Designing a Minibinder for a Fungal Redoxin Domain

A surface with nonpolar side chains beside an acidic loop poses two chemical problems: the greasy groups need covering, while any polar groups cut off from water need new partners. Such a site was the subject here, on a redoxin domain-containing protein from leotiomyceta. Every structure and effect below was predicted, and none rests on a binding measurement.

Target sequence: MVKVGDNIPSIELQEKEPGNNVDLSKELGSGLIIGVPAAFSPTCSDSHIPGYVSHPKIKNAGKVFVVSVNDPFVMNAWGKSLDQDKSSGVRFLADPAGKFTRALDLEFDAAPLLGTNRSKRYAIVVENGKVKSVHVEPDNIGVSVSAADKVLG

Starting binder sequence: SDDEALRFFERRYEQMQRRGGSESGYDEIIHMLRIKARRADGGNSRRFRRMERKFERARRRYRRRERRRR

Structure prediction before any mutation:
């Protein structure tokens, strides 16, 4: 499992559409990576990600990325549904093959309910291009240690 | 399949007992179990309802522990 001091995996994620690639190891000096089990799911959409999008400290958190094992069309639509005017600066990225999530060792078998492996819920604080803190939900899916208030204060 | 879904929920139950859970994690699982029980045929419906009750009891225990921490 990813730990403090690790480098961010150099694995391309997709933004808006296939072929529009983002490599977080190149994007993040300082900021946040927030992983969720599924775009548009109730907990992700009602609580977890709105907590970050509306958080008073979000604009001072560096670059903020939400990652899910979904396709980029879904992630783009989901991001628009949560942050219509894009005022938070939060970017929504797809990990459609799960490669980035698997490189962090934050994947779990959700196939019986969601058809494939998915990401555990987590937040990773990045500083100086390295993992500063890791907040992984102990039950994979709930919102507790990875909540915006716990991570941003 | 319903058997696969039941094994998934059992694994989540075991994990949450060992590692802890969250209010929203219990709520989401219980909600999914209610849907599965409503949609399943008789035998599997009873299996899902039994699992749901197991999670409801665990959520009550979780809630009691959280109140003591405050």
């Amino acid at each position: 499992m990813v730990k403090v001091g690790d480098n961010i995996p150099s694995i391309e994620l997709q933004e808006k559409e296939p072929g529009n690639n983002v490599d977080l190891s190149k994007e993040l000096g300082s900021g946040l990576i927030i992983g969720v089990p599924a775009a548009f799911s109730p907990t992700c959409s009602d609580s977890h990600i709105p907590g970050y999008v509306s958080h008073p400290k979000i604009k001072n958190a560096g670059k903020v990325f939400v990652v899910s094992v979904n396709d980029p069309f879904v992630m783009n639509a989901w991001g628009k549904s949560l942050d219509q005017d894009k005022s938070s600066g939060v970017r929504f990225l797809a990990d459609p093959a799960g490669k980035f999530t698997r490189a962090l060792d934050l994947e779990f078998d959700a196939a019986p309910l969601l058809g494939t492996n998915r990401s555990k819920r987590y937040a990773i604080v990045v500083e100086n291009g390295k993992v500063k803190s890791v907040h992984v939900e102990p039950d994979n899916i709930g919102v507790s240690v990875s909540a915006a208030d716990k991570v941003l204060g | 399949s319903d058997d696969e879904a039941l094994r998934f929920f059992e694994r989540r139950y075991e994990q949450m007992q060992r590692r802890g859970g969250s209010e929203s994690g219990y709520d989401e699982i219980i909600h999914m179990l209610r849907i599965k029980a409503r949609r399943a045929d008789g035998g599997n419906s009873r299996r899902f309802r039994r699992m749901e009750r197991k999670f409801e009891r665990a959520r009550r225990r979780y809630r009691r522990r959280e109140r003591r921490r405050r």

The 70-residue binder met the target with two helices and their connecting loop. Each mutant was compared with its parent, the best design up to that point. All substitutions were in the binder, and all residues numbered above 100 belong to the target.

1. The mutant S1G/E4A/A5V altered the start of the first helix. Ser1 had no stable contact, Glu4 rested on the target's Pro112, and Ala5 grazed Pro112 and Leu113. When introduced, the substitutions improved predicted binding, and the mutant became the parent. Gly1 remained free, Ala4 still met Pro112, and Val5 packed against both Pro112 and Leu113. Fuller nonpolar coverage may have helped, although no substitution was tested alone.

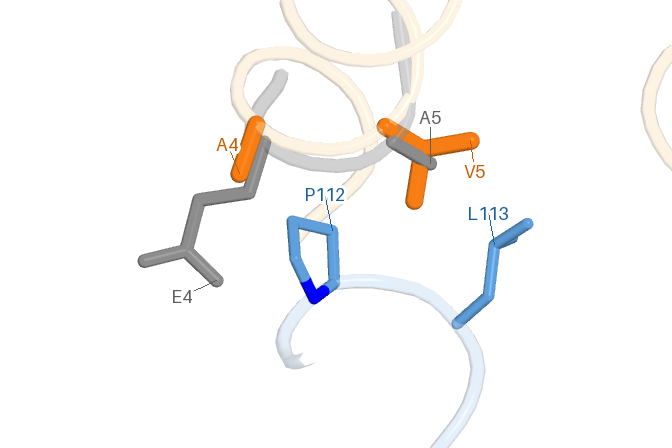
A5V and E4A beside target Pro112 and Leu113, with old side chains in gray, new ones in orange and target residues in blue. Throughout, dashed lines are the polar contacts of just the one model drawn; the text counts only contacts that most of the models share.

2. F8N replaced a first-helix ring that lay against the target's Phe108, Pro112 and Leu113. Once it was introduced, the modelled interaction weakened greatly, and the parent was kept. No reliable binding pose emerged. A small, polar amide was probably a poor cover for this hydrophobic patch.

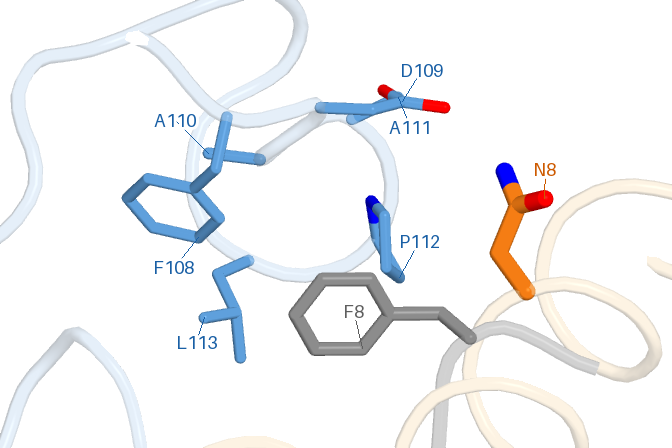
F8N with target residues Phe108 through Leu113.

3. S22E changed a loop serine that hydrogen-bonded to the target's Asp139 through both backbone and side chain. In silico, it sharply lowered affinity and was discarded. The binder could not be placed with confidence. Glutamate presumably removed a hydroxyl donor while bringing negative charge up to the aspartate.

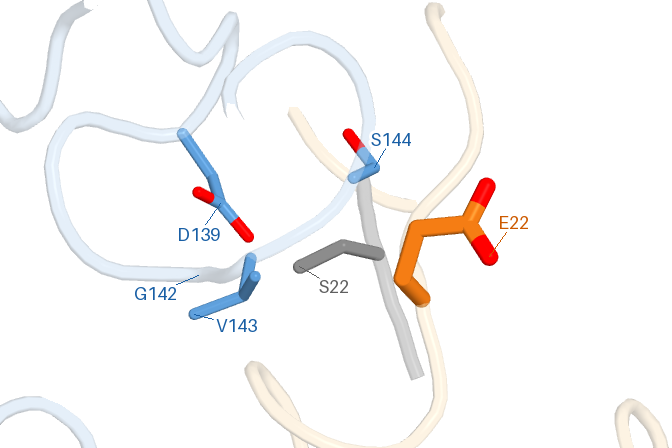
S22E near target Asp139, Gly142, Val143 and Ser144.

4. F8Y/F9W/Q15L changed three first-helix residues. Phe8 covered the hydrophobic patch, Phe9 touched the target's Leu113, and Gln15 hydrogen-bonded to Asn140 and the backbone of Pro138. The computed verdict was severe impairment, so the parent stood. The pose was uncertain. Leucine could not make the glutamine's bonds, and the larger rings may have fitted badly, but these effects were not separated.

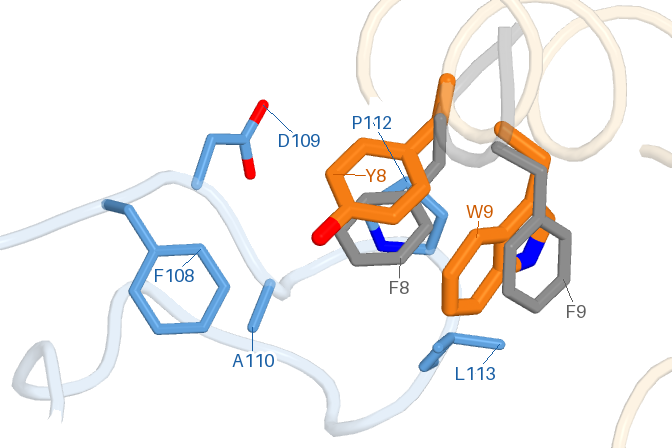
F8Y and F9W laid onto the parent's pose, with target Phe108, Pro112 and Leu113.

5. S22T added a methyl group to the loop residue bonded to the target's Asp139. The prediction was favorable, and this mutant became the parent. Thr22 kept both hydrogen bonds and also packed against Pro138, Asp139, Gly142 and Ser144. Unlike glutamate, threonine preserved the hydroxyl, and its methyl apparently filled spare room.

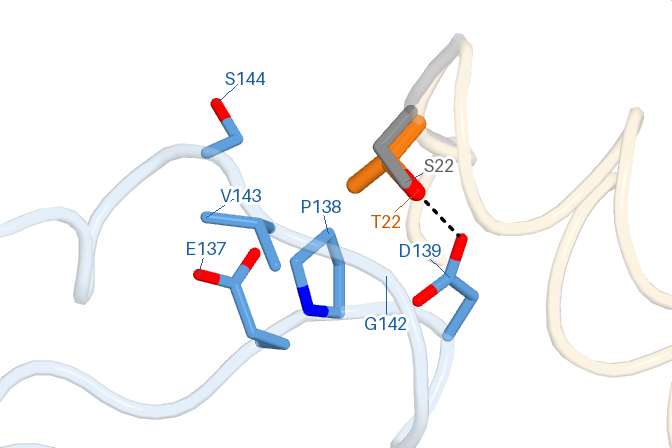
S22T beside target Glu137 through Asp139 and Gly142 through Ser144.

6. F8N/R11E/S24G involved both helices. In this parent, Phe8 also reached the target's Ala110, Arg11 formed a salt bridge with Asp109, and Ser24 hydrogen-bonded to the backbone of Val143. Together the substitutions badly impaired predicted binding and were dropped. No dependable pose was found. F8N had been damaging alone, so the cost of reversing the charge or removing the hydroxyl remained unknown.

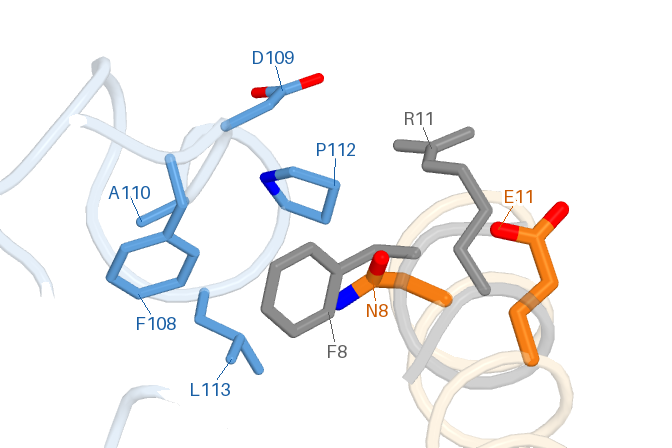
F8N and R11E near target Phe108, Asp109, Ala110, Pro112 and Leu113.

7. G25N/E28Q/I29M lay in the second helix. Gly25 skimmed the target's Asp139, Ile141 and Gly142, Glu28 hydrogen-bonded to target Thr43, and Ile29 packed against Ile141. With these in place, the modelled interaction became much weaker, and the parent was retained. The binder's placement was unresolved. A side chain at position 25 may have crowded the target loop, though either other substitution could have contributed.

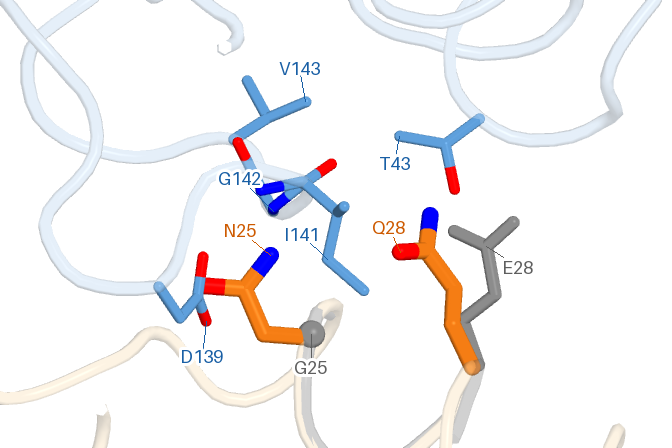
E28Q and G25N superimposed on the parent's pose, near target Thr43, Asp139 and Ile141.

8. F8L put an aliphatic side chain in place of the ring touching the target's Phe108, Ala110, Pro112 and Leu113. In silico, affinity fell, and the substitution was not kept. Leu8 held three of these partners but lost Phe108. Its milder effect compared with asparagine suggested that nonpolar character sustained the pose, while the ring supplied useful reach.

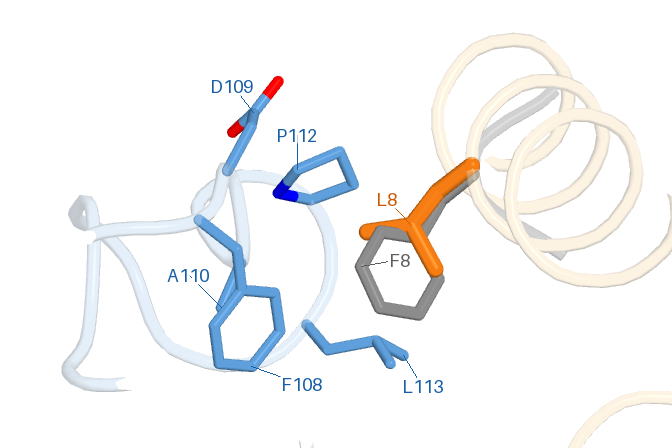
F8L against target Phe108, Ala110, Pro112 and Leu113.

9. A4L/Q15K/G21L altered Ala4, on the target's Pro112; Gln15, bonded to Pro138 and Asn140; and Gly21, a loop residue brushing Pro138 and Asp139. The computed result was a large impairment, leaving the parent unchanged. No convincing pose remained. Loss of the glutamine's amide and added bulk in the loop were both plausible causes.

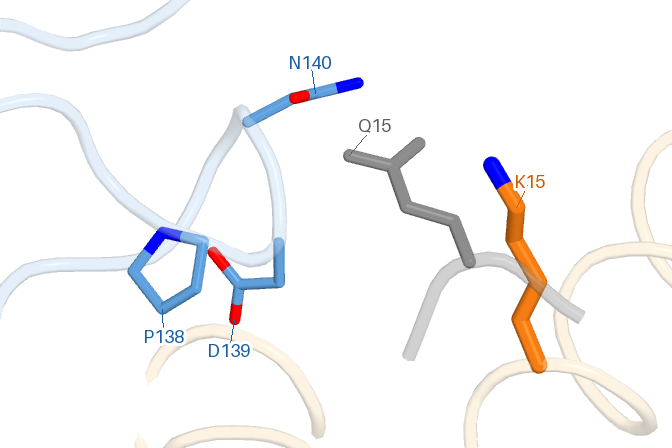
Q15K beside target Pro138, Asp139 and Asn140.

10. F9H/G21D/G25M replaced Phe9, which touched the target's Leu113, and the two glycines lying lightly against the loop around Asp139. The prediction was strongly unfavorable, and the mutant was set aside. Its pose could not be established. Asp21 may have repelled Asp139, Met25 may have lacked room, or His9 may have packed poorly.

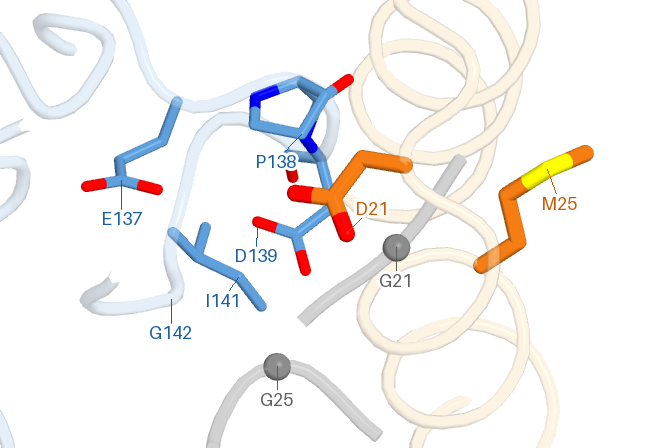
G25M and G21D overlaid on the parent's pose, near target Glu137, Pro138, Asp139, Ile141 and Gly142.

11. G21F changed only the loop glycine that grazed the target's Pro138 and Asp139. On its own, it greatly impaired predicted binding and was rejected. Again there was no trustworthy pose. Since mutants carrying leucine or aspartate here fared similarly, the loop probably needed glycine's small size or unusual backbone freedom.

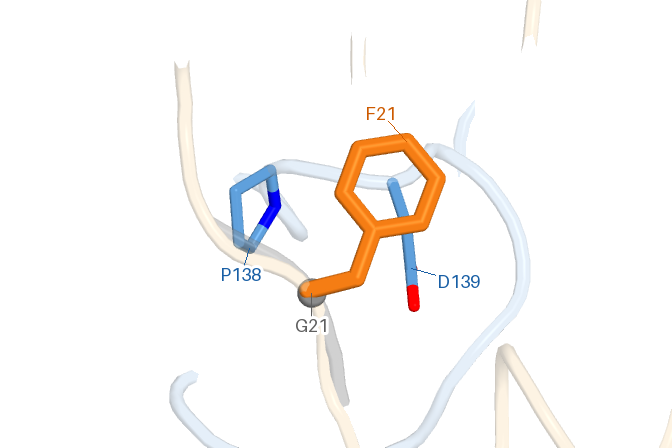
G21F next to target Pro138 and Asp139.

12. F8K/R12M/M16K ran along the first helix. Phe8 covered the hydrophobic patch, Arg12 lightly touched the target's Phe108, Asp109, Asp139 and Asn140, and Met16 packed against Asp139. Once these were introduced, the modelled interaction weakened drastically, and the parent stayed. The complex had no well-defined pose. A charge at position 8 could have sufficed to explain this, so little was learned about the other two.

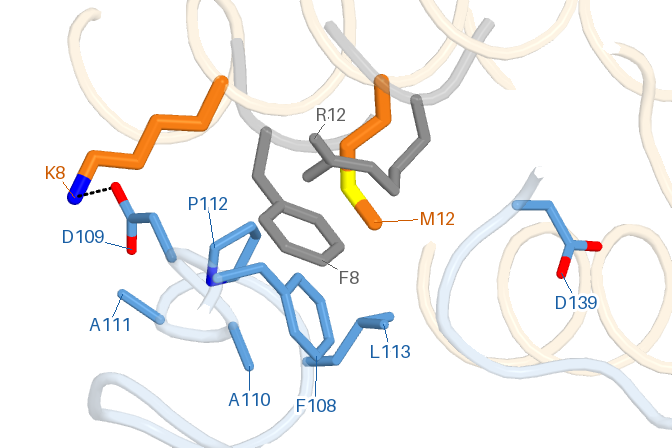
F8K and R12M with target Phe108 through Leu113 and Asp139.

13. A4L/R11K/R12I changed Ala4 on the target's Pro112, Arg11 paired with Asp109, and the loosely engaged Arg12. Computed affinity declined, and the mutant was not carried forward. Leu4 still met Pro112, but Lys11 made no lasting contact, Ile12 only brushed Asp139 and Asn140, and the binder's Val5 lost Leu113. The missing salt bridge was a plausible contributor, since lysine is shorter than arginine and offers fewer hydrogen-bond donors.

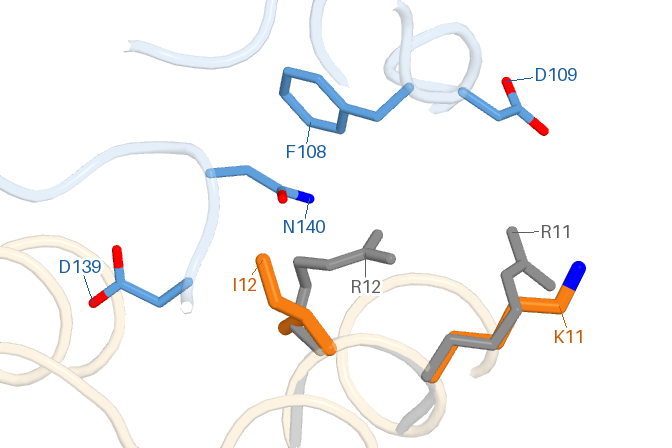
R12I and R11K near target Phe108, Asp109, Asp139 and Asn140.

14. A4W/V5F/M32F placed aromatic rings around the patch, where Ala4 touched the target's Pro112, Val5 touched Pro112 and Leu113, and second-helix Met32 touched Leu113. The predicted verdict was marked impairment, and the parent was kept. Yet all three positions retained their partners, and Trp4 gained Ala111. The contacts did not explain the loss.

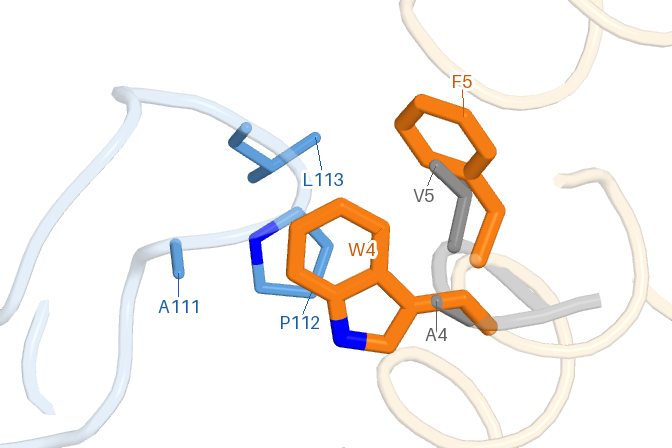
V5F and A4W beside target Ala111, Pro112 and Leu113.

15. Q15D/T22S/S24D altered three hydrogen-bonding residues: Gln15 at the target's Pro138 and Asn140, Thr22 at Asp139, and Ser24 at Val143. The combination was predicted to be highly unfavorable and was discarded. No pose could be assigned confidently. Serine had been tolerated at position 22 earlier, so suspicion fell mainly on the two new aspartates facing an already acidic loop.

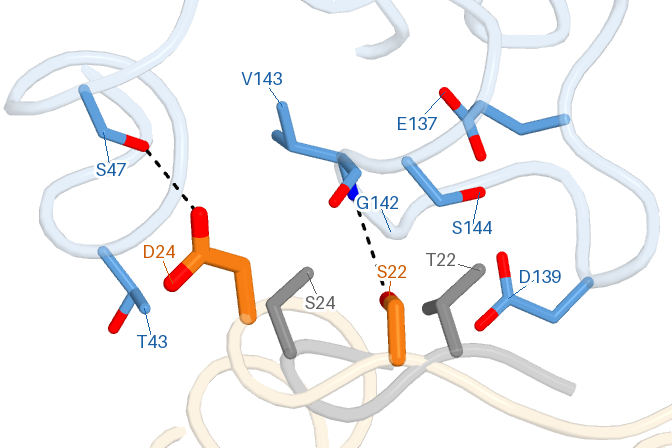
T22S and S24D among target Thr43, Ser47, Glu137, Asp139 and Gly142 through Ser144.

16. V5W enlarged the valine packed against the target's Pro112 and Leu113. When introduced alone, it severely impaired predicted binding, so Val5 was retained. The model gave no secure pose. Together with the phenylalanine-containing mutant, this suggested that position 5 suited a compact side chain better than an aromatic one.

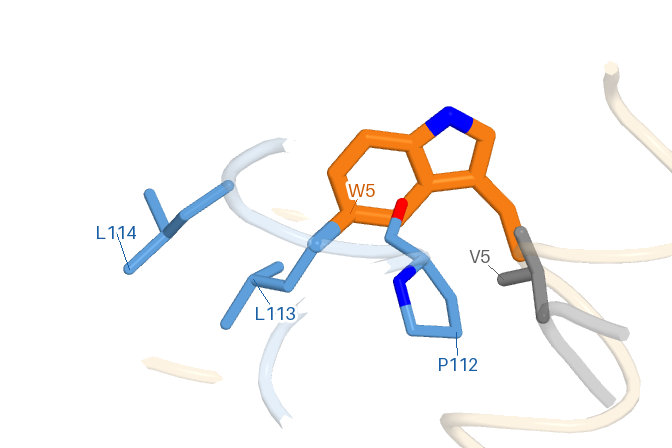
V5W near target Pro112, Leu113 and Leu114.

17. F8Q/F9R/R11K replaced Phe8 on the hydrophobic patch, Phe9 on the target's Leu113, and Arg11 opposite Asp109. With all three present, the modelled interaction was far weaker, and the parent stood. The pose was again indeterminate. Polar groups at both phenylalanine positions probably left the patch without a suitable partner.

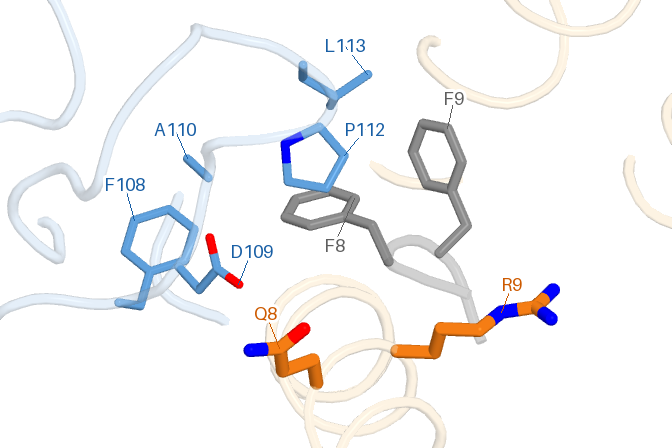
F8Q and F9R laid onto the parent's pose, facing target Phe108, Asp109, Ala110, Pro112 and Leu113.

18. A4P/R12M/K36Y changed Ala4 on the target's Pro112, Arg12 in light contact near Asp109 and Asp139, and second-helix Lys36, which grazed Leu113. In silico, affinity rose, and the mutant became the parent. Pro4 kept the Pro112 contact, Met12 packed against Asp139, and Tyr36 still only grazed Leu113. Closer packing at position 12 may have helped, as may proline's tolerance of a helix's first turn, but none was isolated. The earlier loss with R12M had probably come from its companion substitutions.

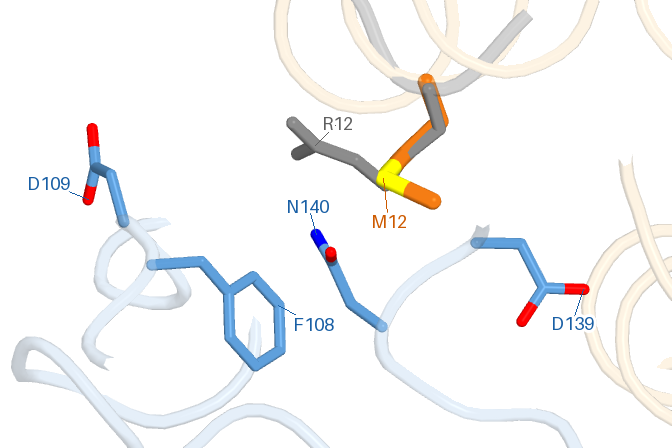
R12M with target Phe108, Asp109, Asp139 and Asn140.

This last mutant was the best overall, with a confidently modelled interface and much better predicted binding than the starting design. Relative to the start, it carried S1G, E4P, A5V, R12M, S22T and K36Y.

Final binder sequence: GDDPVLRFFERMYEQMQRRGGTESGYDEIIHMLRIYARRADGGNSRRFRRMERKFERARRRYRRRERRRR

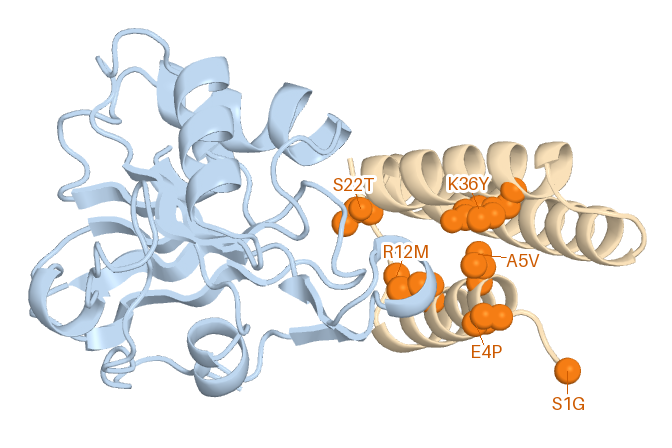
The final complex, with the target pale blue, the binder pale orange and side chains differing from the start as orange spheres.

At the target's hydrophobic patch, the predictions favored phenylalanine at binder position 8, spanning Phe108, Pro112 and Leu113. Compact Pro4 and Val5 covered Pro112, and Met32 met Leu113. At the acidic loop, they favored glycine at position 21 and threonine at 22, which combined hydrogen bonding to Asp139 with close packing.

The best model also paired binder Arg11 with target Asp109, Gln15 with Pro138 and Asn140, Ser24 with Val143, and Glu28 with Thr43. Binder Met12 and Met16 packed on Asp139, and Ile29 on Ile141. These positions were changed only in combinations, so their individual importance was less certain.

The predictions disfavored polar or smaller residues at position 8, large rings at 5, bulk at 21 and negative charge close to Asp139. With weaker evidence, they also argued against replacing Phe9 or Gly25.